Designing a minibinder against the ribonuclease VapC

The chosen site on VapC, a ribonuclease from Alphaproteobacteria, mixes leucines and alanines with small hydroxyl groups, exposed backbone and charged side chains, many of them basic. A binder has to cover the nonpolar parts without leaving the polar groups short of partners.

Target sequence: MKIIADTNLLVRAAMRDDPEQTALAETALRNADSIAVTLPTLCEFVWVLTRGYRKTPGQAATAVRRLLSSATVAADGPAADAGLAILEAGGDFADGVIAFEGRRLGGEVFVTFDRKAASLVDAAGTRARLLSRT

Starting 82-residue binder: SERKYRRLLRYYRRIKEMIDELKRTGGKPSVQNEVIAFLLRNIDDEDDDDDDGDLKREYRRAMREIERLRREFKRERRRRRQ

All structures and outcomes here came from a structural model, so they are plausible predictions that no experiment has checked.

The binder approached with its second helix, the following loop and its third helix. Helix 2 lay against target Leu29, Arg30 and Arg16, the loop reached target Lys55, Gln59 and Arg66, and helix 3 followed the target's Leu68 to Ala71. Each variant was made from the running best and compared with it.

1. K74L/R77Y was predicted to be strongly deleterious. In helix 3 of the binder, Lys74 and Arg77 had donated hydrogen bonds to the backbone of target Leu68 and Ala71, respectively. The variant could not be placed reliably on the target. Leucine has no side-chain donor and tyrosine has a very different shape from arginine, so losing those bonds may have mattered, although the two mutations were not separated.

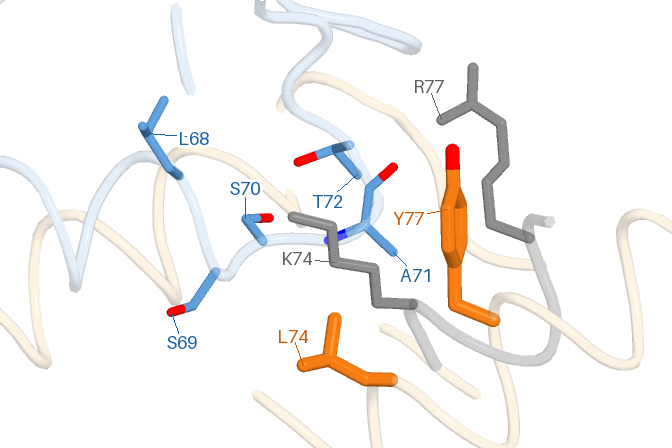
K74L/R77Y laid onto the earlier design's pose near target Leu68 and Ala71, with old side chains in gray, new ones in orange and target residues in blue. Dashes in these pictures mark polar contacts in a single prediction; the text goes by what most predictions agree on, which may be fewer bonds.

2. The prediction for R41K/N42R/F73D was strongly deleterious, with no dependable binding pose. Binder Arg41, in helix 2, had formed a salt bridge with target Glu26 while lying against the like-charged target Arg16. Binder Asn42 and Phe73 had only grazed target Arg66 and Ala71. Lysine kept the charge at 41 and Arg42 added another near target Arg66, so repulsion was one possible cause.

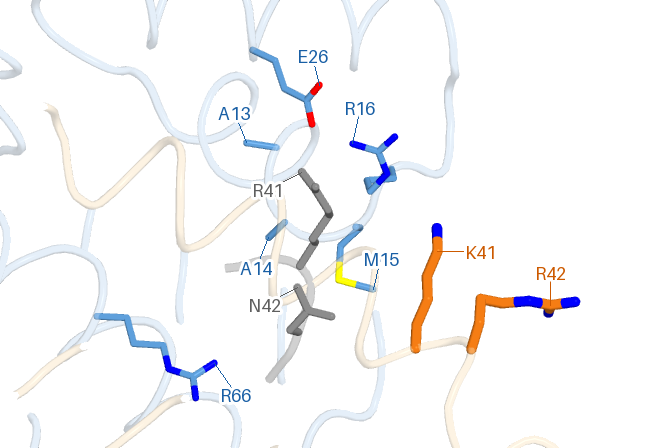
R41K/N42R laid onto the earlier design's pose near target Arg16, Glu26 and Arg66.

3. R41A was predicted to be strongly beneficial and became the running best. Binder Ala41 still packed on target Arg16, but both the salt bridge to target Glu26 and the close approach of like charges were gone. Removing a long cationic side chain from beside another apparently outweighed the lost ion pair, whether through charge, size or both.

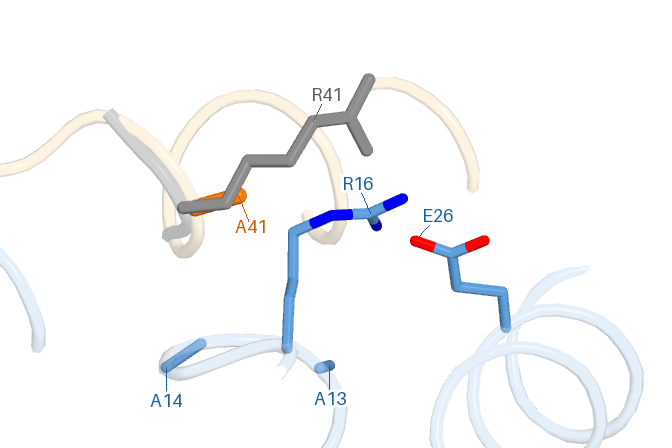
R41A beside target Ala13, Ala14, Arg16 and Glu26.

4. Combining E34V/A41N was predicted to be strongly deleterious, and the model found no convincing pose. Valine could not replace the salt bridge from binder Glu34, in helix 2, to target Arg30. Asparagine put a larger, polar group where binder Ala41 had met target Arg16. Either mutation could have been responsible.

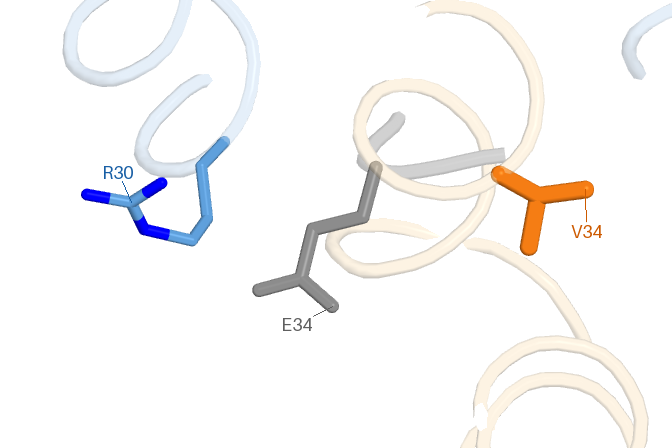
E34V laid onto the earlier design's pose next to target Arg30.

5. E67D came out as neutral in the prediction and was not kept. Binder Glu67, in helix 3, had just brushed target Arg66 and Ser69, and the shorter aspartate made no lasting contact. Binder Lys74 also stopped packing on target Ser69. These peripheral contacts seemed to contribute little.

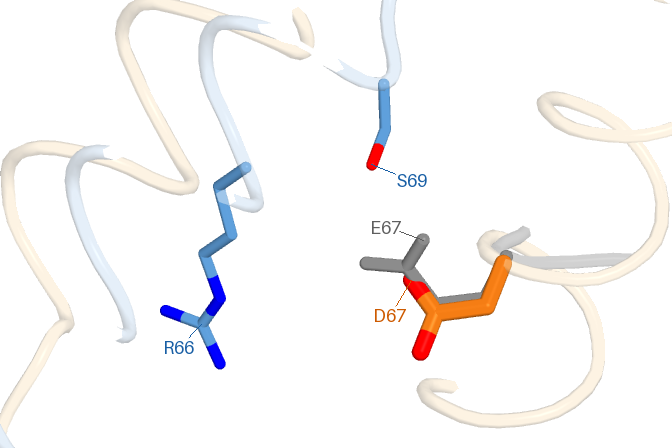
E67D near target Arg66 and Ser69.

6. For E34A/L39Y/D45N the predicted effect was strongly deleterious, and no reliable complex emerged. Alanine removed the binder's salt bridge to target Arg30. Tyrosine enlarged binder Leu39, which had packed on target Arg66 from helix 2, and asparagine neutralized Asp45, a binder loop residue in faint contact with target Gln59. Losing acidic groups opposite a basic surface may have hurt, as may the added bulk.

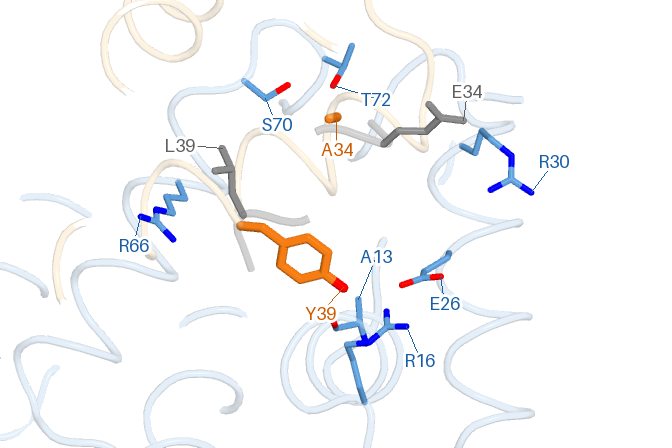
L39Y/E34A laid onto the earlier design's pose near target Arg30 and Arg66.

7. A41L on its own was predicted to be strongly deleterious. Binder Leu41 packed on target Arg16 as alanine had, and binder Arg77 gained packing on target Ala71, so the contacts did not explain the drop. Because leucine is uncharged, the result suggested that size mattered at 41, with little room beside target Arg16.

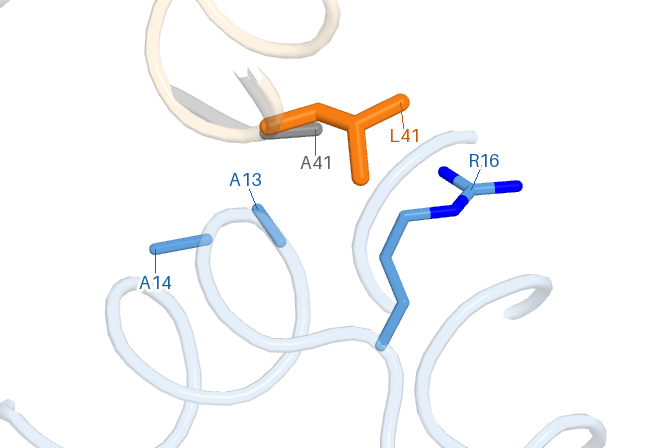
A41L facing target Ala13, Ala14 and Arg16.

8. S30M/A41L was likewise predicted to be strongly deleterious, this time without a trustworthy pose. Binder Ser30, in helix 2, had packed on target Arg30, and methionine needed more space there. Since A41L had been costly alone, the variant said little about methionine, except that it offered no rescue.

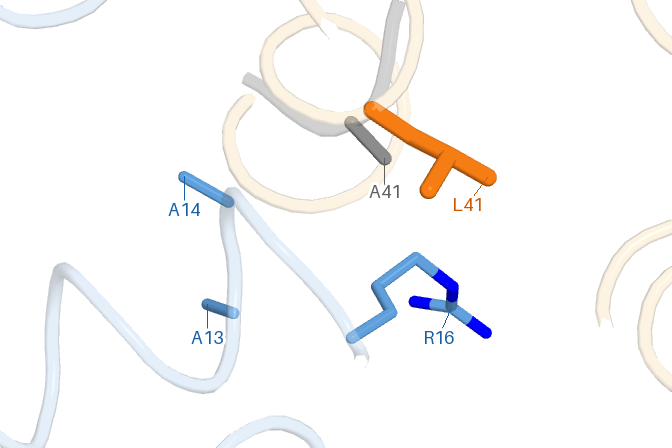
A41L with target Ala13, Ala14 and Arg16.

9. The model predicted S30Y/A41Y/R70E to be strongly deleterious and gave it no settled pose. Aromatic rings replaced small binder side chains against target Arg30 and Arg16. In helix 3, glutamate replaced binder Arg70, which had hydrogen-bonded to target Ser69 and the backbone of target Arg66. Crowding at 41 would have fitted the leucine result, but the causes could not be separated.

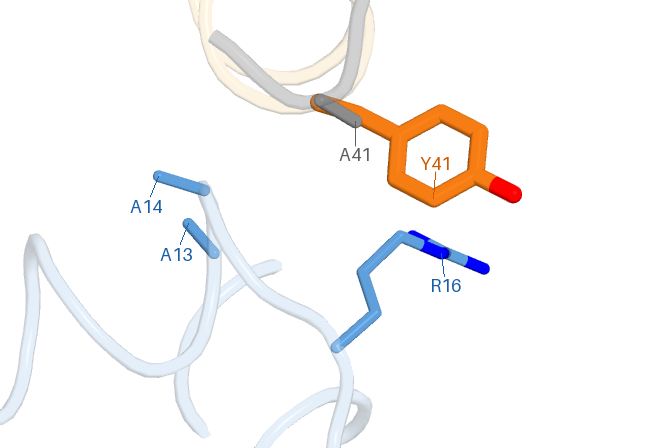
A41Y near target Ala13, Ala14 and Arg16.

10. I36L/A37I was predicted to be beneficial, and both mutations joined R41A in the running best. In helix 2, binder Leu36 kept isoleucine's contact with target Ser70 and also reached target Leu67. Binder Ala37 had hardly met the target, whereas Ile37 packed on target Glu26, Leu29 and Arg30. Binder Asn33 gained packing and a backbone-directed hydrogen bond at target Arg30, and binder Asp45 paired with target Arg66, while binder Ser30 and Gln32 lost their packing. Together, the aliphatic side chains probably filled underused space over the target's leucines.

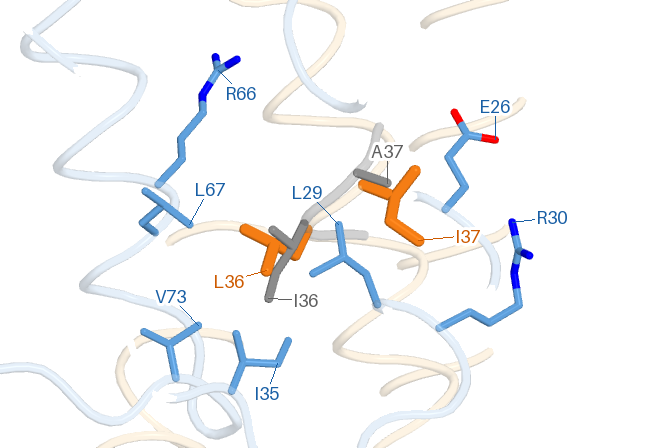
I36L/A37I among target Glu26, Leu29, Arg30 and Leu67.

11. A strongly deleterious effect was predicted for L39E/A41S/D45R. Binder Glu39 kept leucine's packing and backbone hydrogen bond with target Arg66 but formed no salt bridge, and binder Ser41 still lay on target Arg16. Binder Arg45 gave up aspartate's salt bridge to target Arg66, and hydrogen bonds from binder Asn42 and Arg70 to that residue also disappeared. A looser hold around target Arg66 was a plausible cause, though added polarity at 41 may have contributed.

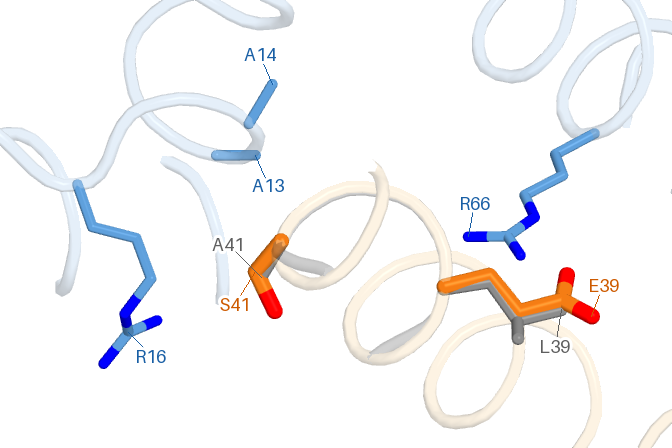
A41S/L39E beside target Arg16 and Arg66.

12. E34Q/L39R/R81M was predicted to be strongly deleterious. Binder Gln34 still packed on target Arg30 but could not form a salt bridge. Binder Arg39 gained a hydrogen bond to target Ser69 while bringing positive charge close to target Arg66, whose salt bridge moved from binder Asp45 to Glu46. Binder position 81 stayed clear of the target. The first two mutations both made the binder more positive opposite an arginine, which probably counted against it.

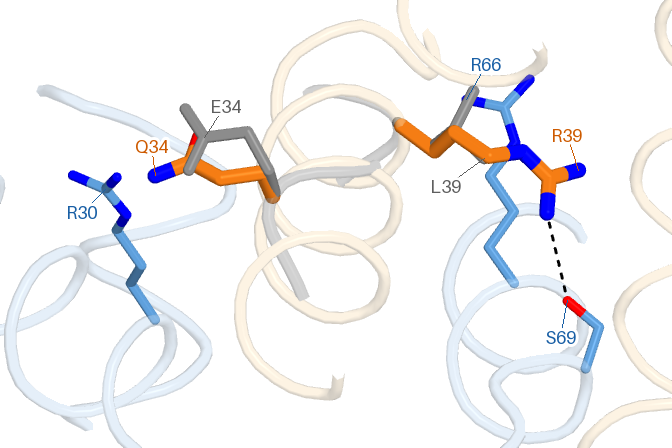
L39R/E34Q near target Arg30, Arg66 and Ser69.

13. The single mutation I37Y was predicted to be deleterious. Binder Tyr37 kept contact with target Glu26, packed on target Ala13 and Arg16, and hydrogen-bonded to target Arg16 and the backbone of Thr22. However, it left target Leu29 and Arg30, and binder Asn33, Leu36 and Lys74 each lost a contact. The new polar interactions apparently did not repay the loss of isoleucine's compact fit.

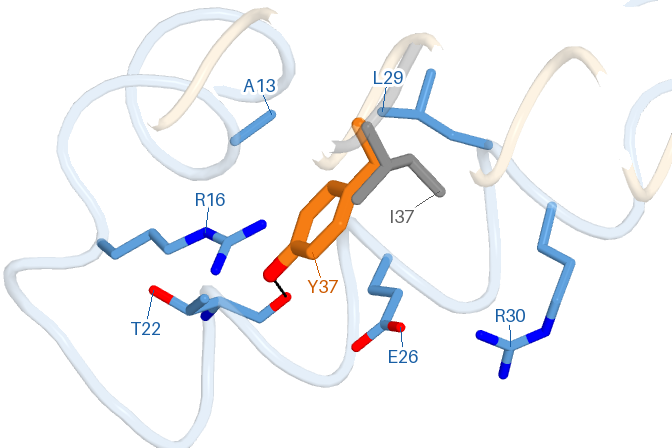
I37Y among target Arg16, Thr22, Glu26 and Leu29.

14. With D54E/M63I, both in helix 3, the prediction was neutral and the running best stood. Binder position 54 made no sustained contact, and position 63 only skimmed target Arg66 with either side chain. That arginine exchanged binder Asp45 for Glu46 and Glu67, suggesting that its acidic partners were interchangeable.

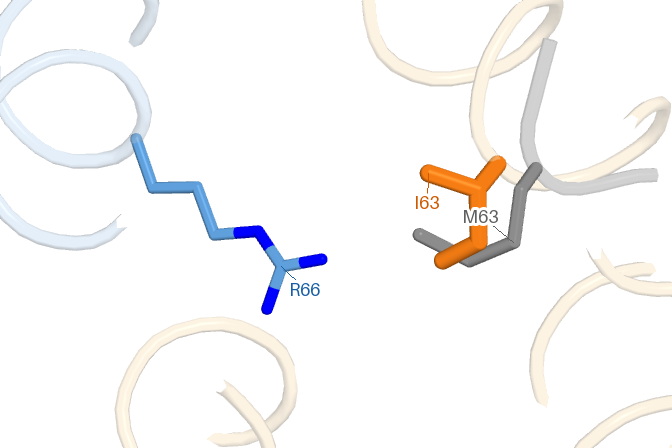
M63I near target Arg66.

15. Q32H/N42Y was also predicted to be neutral and was set aside. In helix 2, binder His32 packed on target Ala71, which glutamine had scarcely reached. Binder Tyr42 retained the hydrogen bond to target Arg66, understandably, since it came from the binder's backbone. The salt bridge from binder Asp45 was lost without evident net cost.

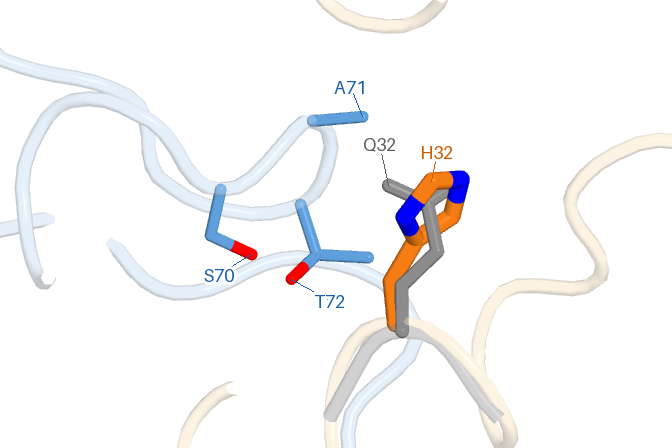
Q32H next to target Ser70, Ala71 and Thr72.

16. L36W/I37T was predicted to be strongly deleterious. Binder Trp36 kept leucine's contacts and extended to target Leu10, Leu29, Ile35 and Val73, while the smaller Thr37 held only target Leu29. Hydrogen bonds from binder Asn42 to target Arg66 and from binder Lys74 to target Ser70 were lost. The indole may have shifted the binder despite its wider contact, or threonine may have underfilled its space.

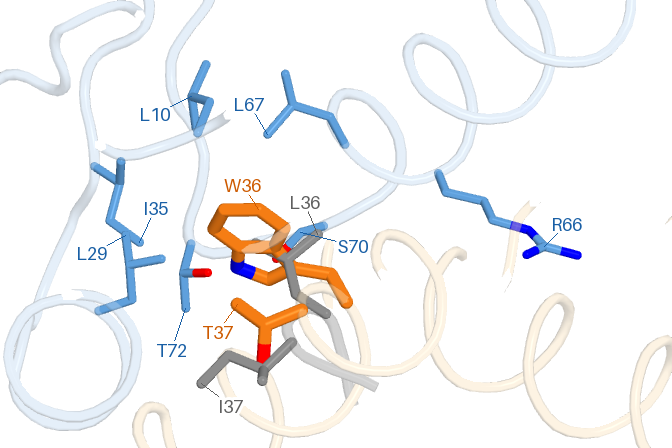
L36W/I37T among target Leu10, Leu29, Ile35 and Leu67.

17. The predicted outcome for Q32R/K74Y was strongly deleterious. Binder Arg32 and Tyr74 both packed on target Ala71, but the hydrogen bonds from binder Lys74 to the backbone of target Ser70 and Val73 were gone. Binder Asn33 and Leu40 also lost packing. As in the first variant, removing the lysine was a reasonable suspect, since its flexible amine suits exposed carbonyls, but it was never tested alone.

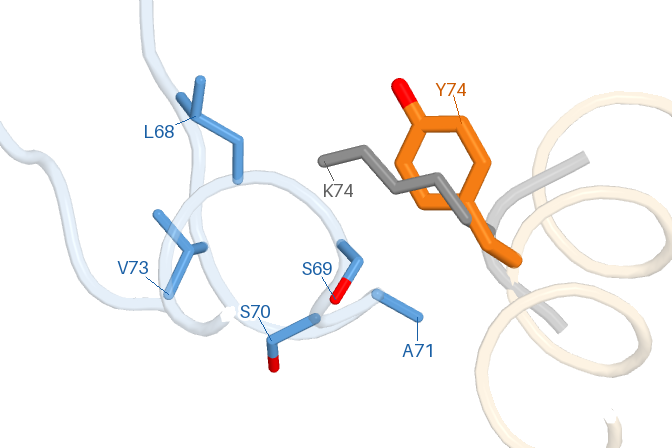
K74Y beside target Ser70, Ala71 and Val73.

18. P29T/Q32I/R70M was predicted to be beneficial and became the running best. In helix 2, binder Thr29 and Ile32 both packed on target Thr72, which proline and glutamine had only brushed. Binder Met70 traded arginine's hydrogen bonds for packing on target Ser69 and Ser70. Target Arg66 switched from binder Asp45 to Glu67, and binder Leu40 left target Ala14 and Ala63. Closer packing on the target loop and less positive charge near target Arg66 could both have helped, and no single mutation could be credited.

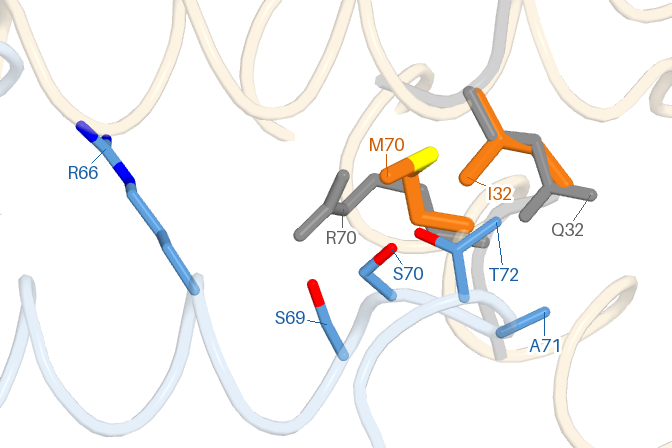
R70M/Q32I near target Arg66, Ser69, Ser70 and Thr72.

That last variant was the best overall. It carried P29T/Q32I/I36L/A37I/R41A/R70M, had a confidently modelled interface and was predicted to be far better than the start.

Final sequence: SERKYRRLLRYYRRIKEMIDELKRTGGKTSVINEVLIFLLANIDDEDDDDDDGDLKREYRRAMREIERLMREFKRERRRRRQ

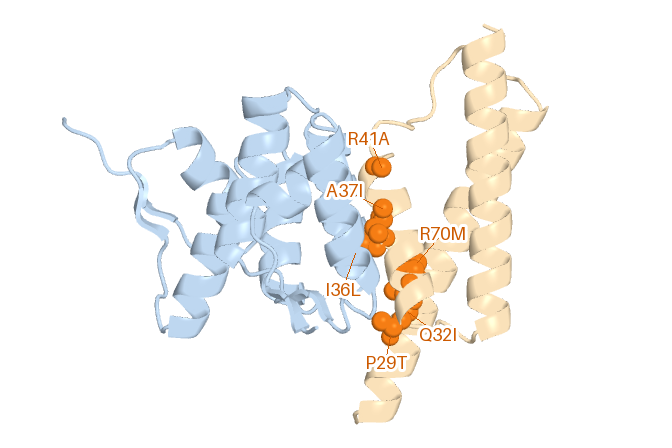
The final complex, with the target in pale blue, the binder in pale orange and side chains that differ from the start as orange spheres.

For this target, the predictions favored a closely fitted aliphatic face on helix 2. The clearest preference was alanine at binder position 41, against target Arg16, where both arginine and leucine fared much worse. Leucine at 36 and isoleucine at 37 together covered target Leu67 and Leu29. At the edge, binder Thr29, Ile32 and Met70 were favored as a group against the target loop from Ser69 to Thr72.

Around that packing, the best design kept binder Asn33 bonded to the target backbone, Glu34 paired with target Arg30, Leu39 on target Arg66, Asp44 paired with target Lys55, and Lys74 donating to the backbone of the target loop. Variants that replaced Glu34, Leu39 or Lys74 all did poorly, though always with other mutations present, and Asn33 and Asp44 were never varied. Which acid paired with target Arg66 seemed to matter little.

The predictions argued against bulk at 41 and tyrosine at 37, and more tentatively against tryptophan at 36 or added positive charge near the target's arginines. They favored side chains sized to their space over ones that simply reached more of the target.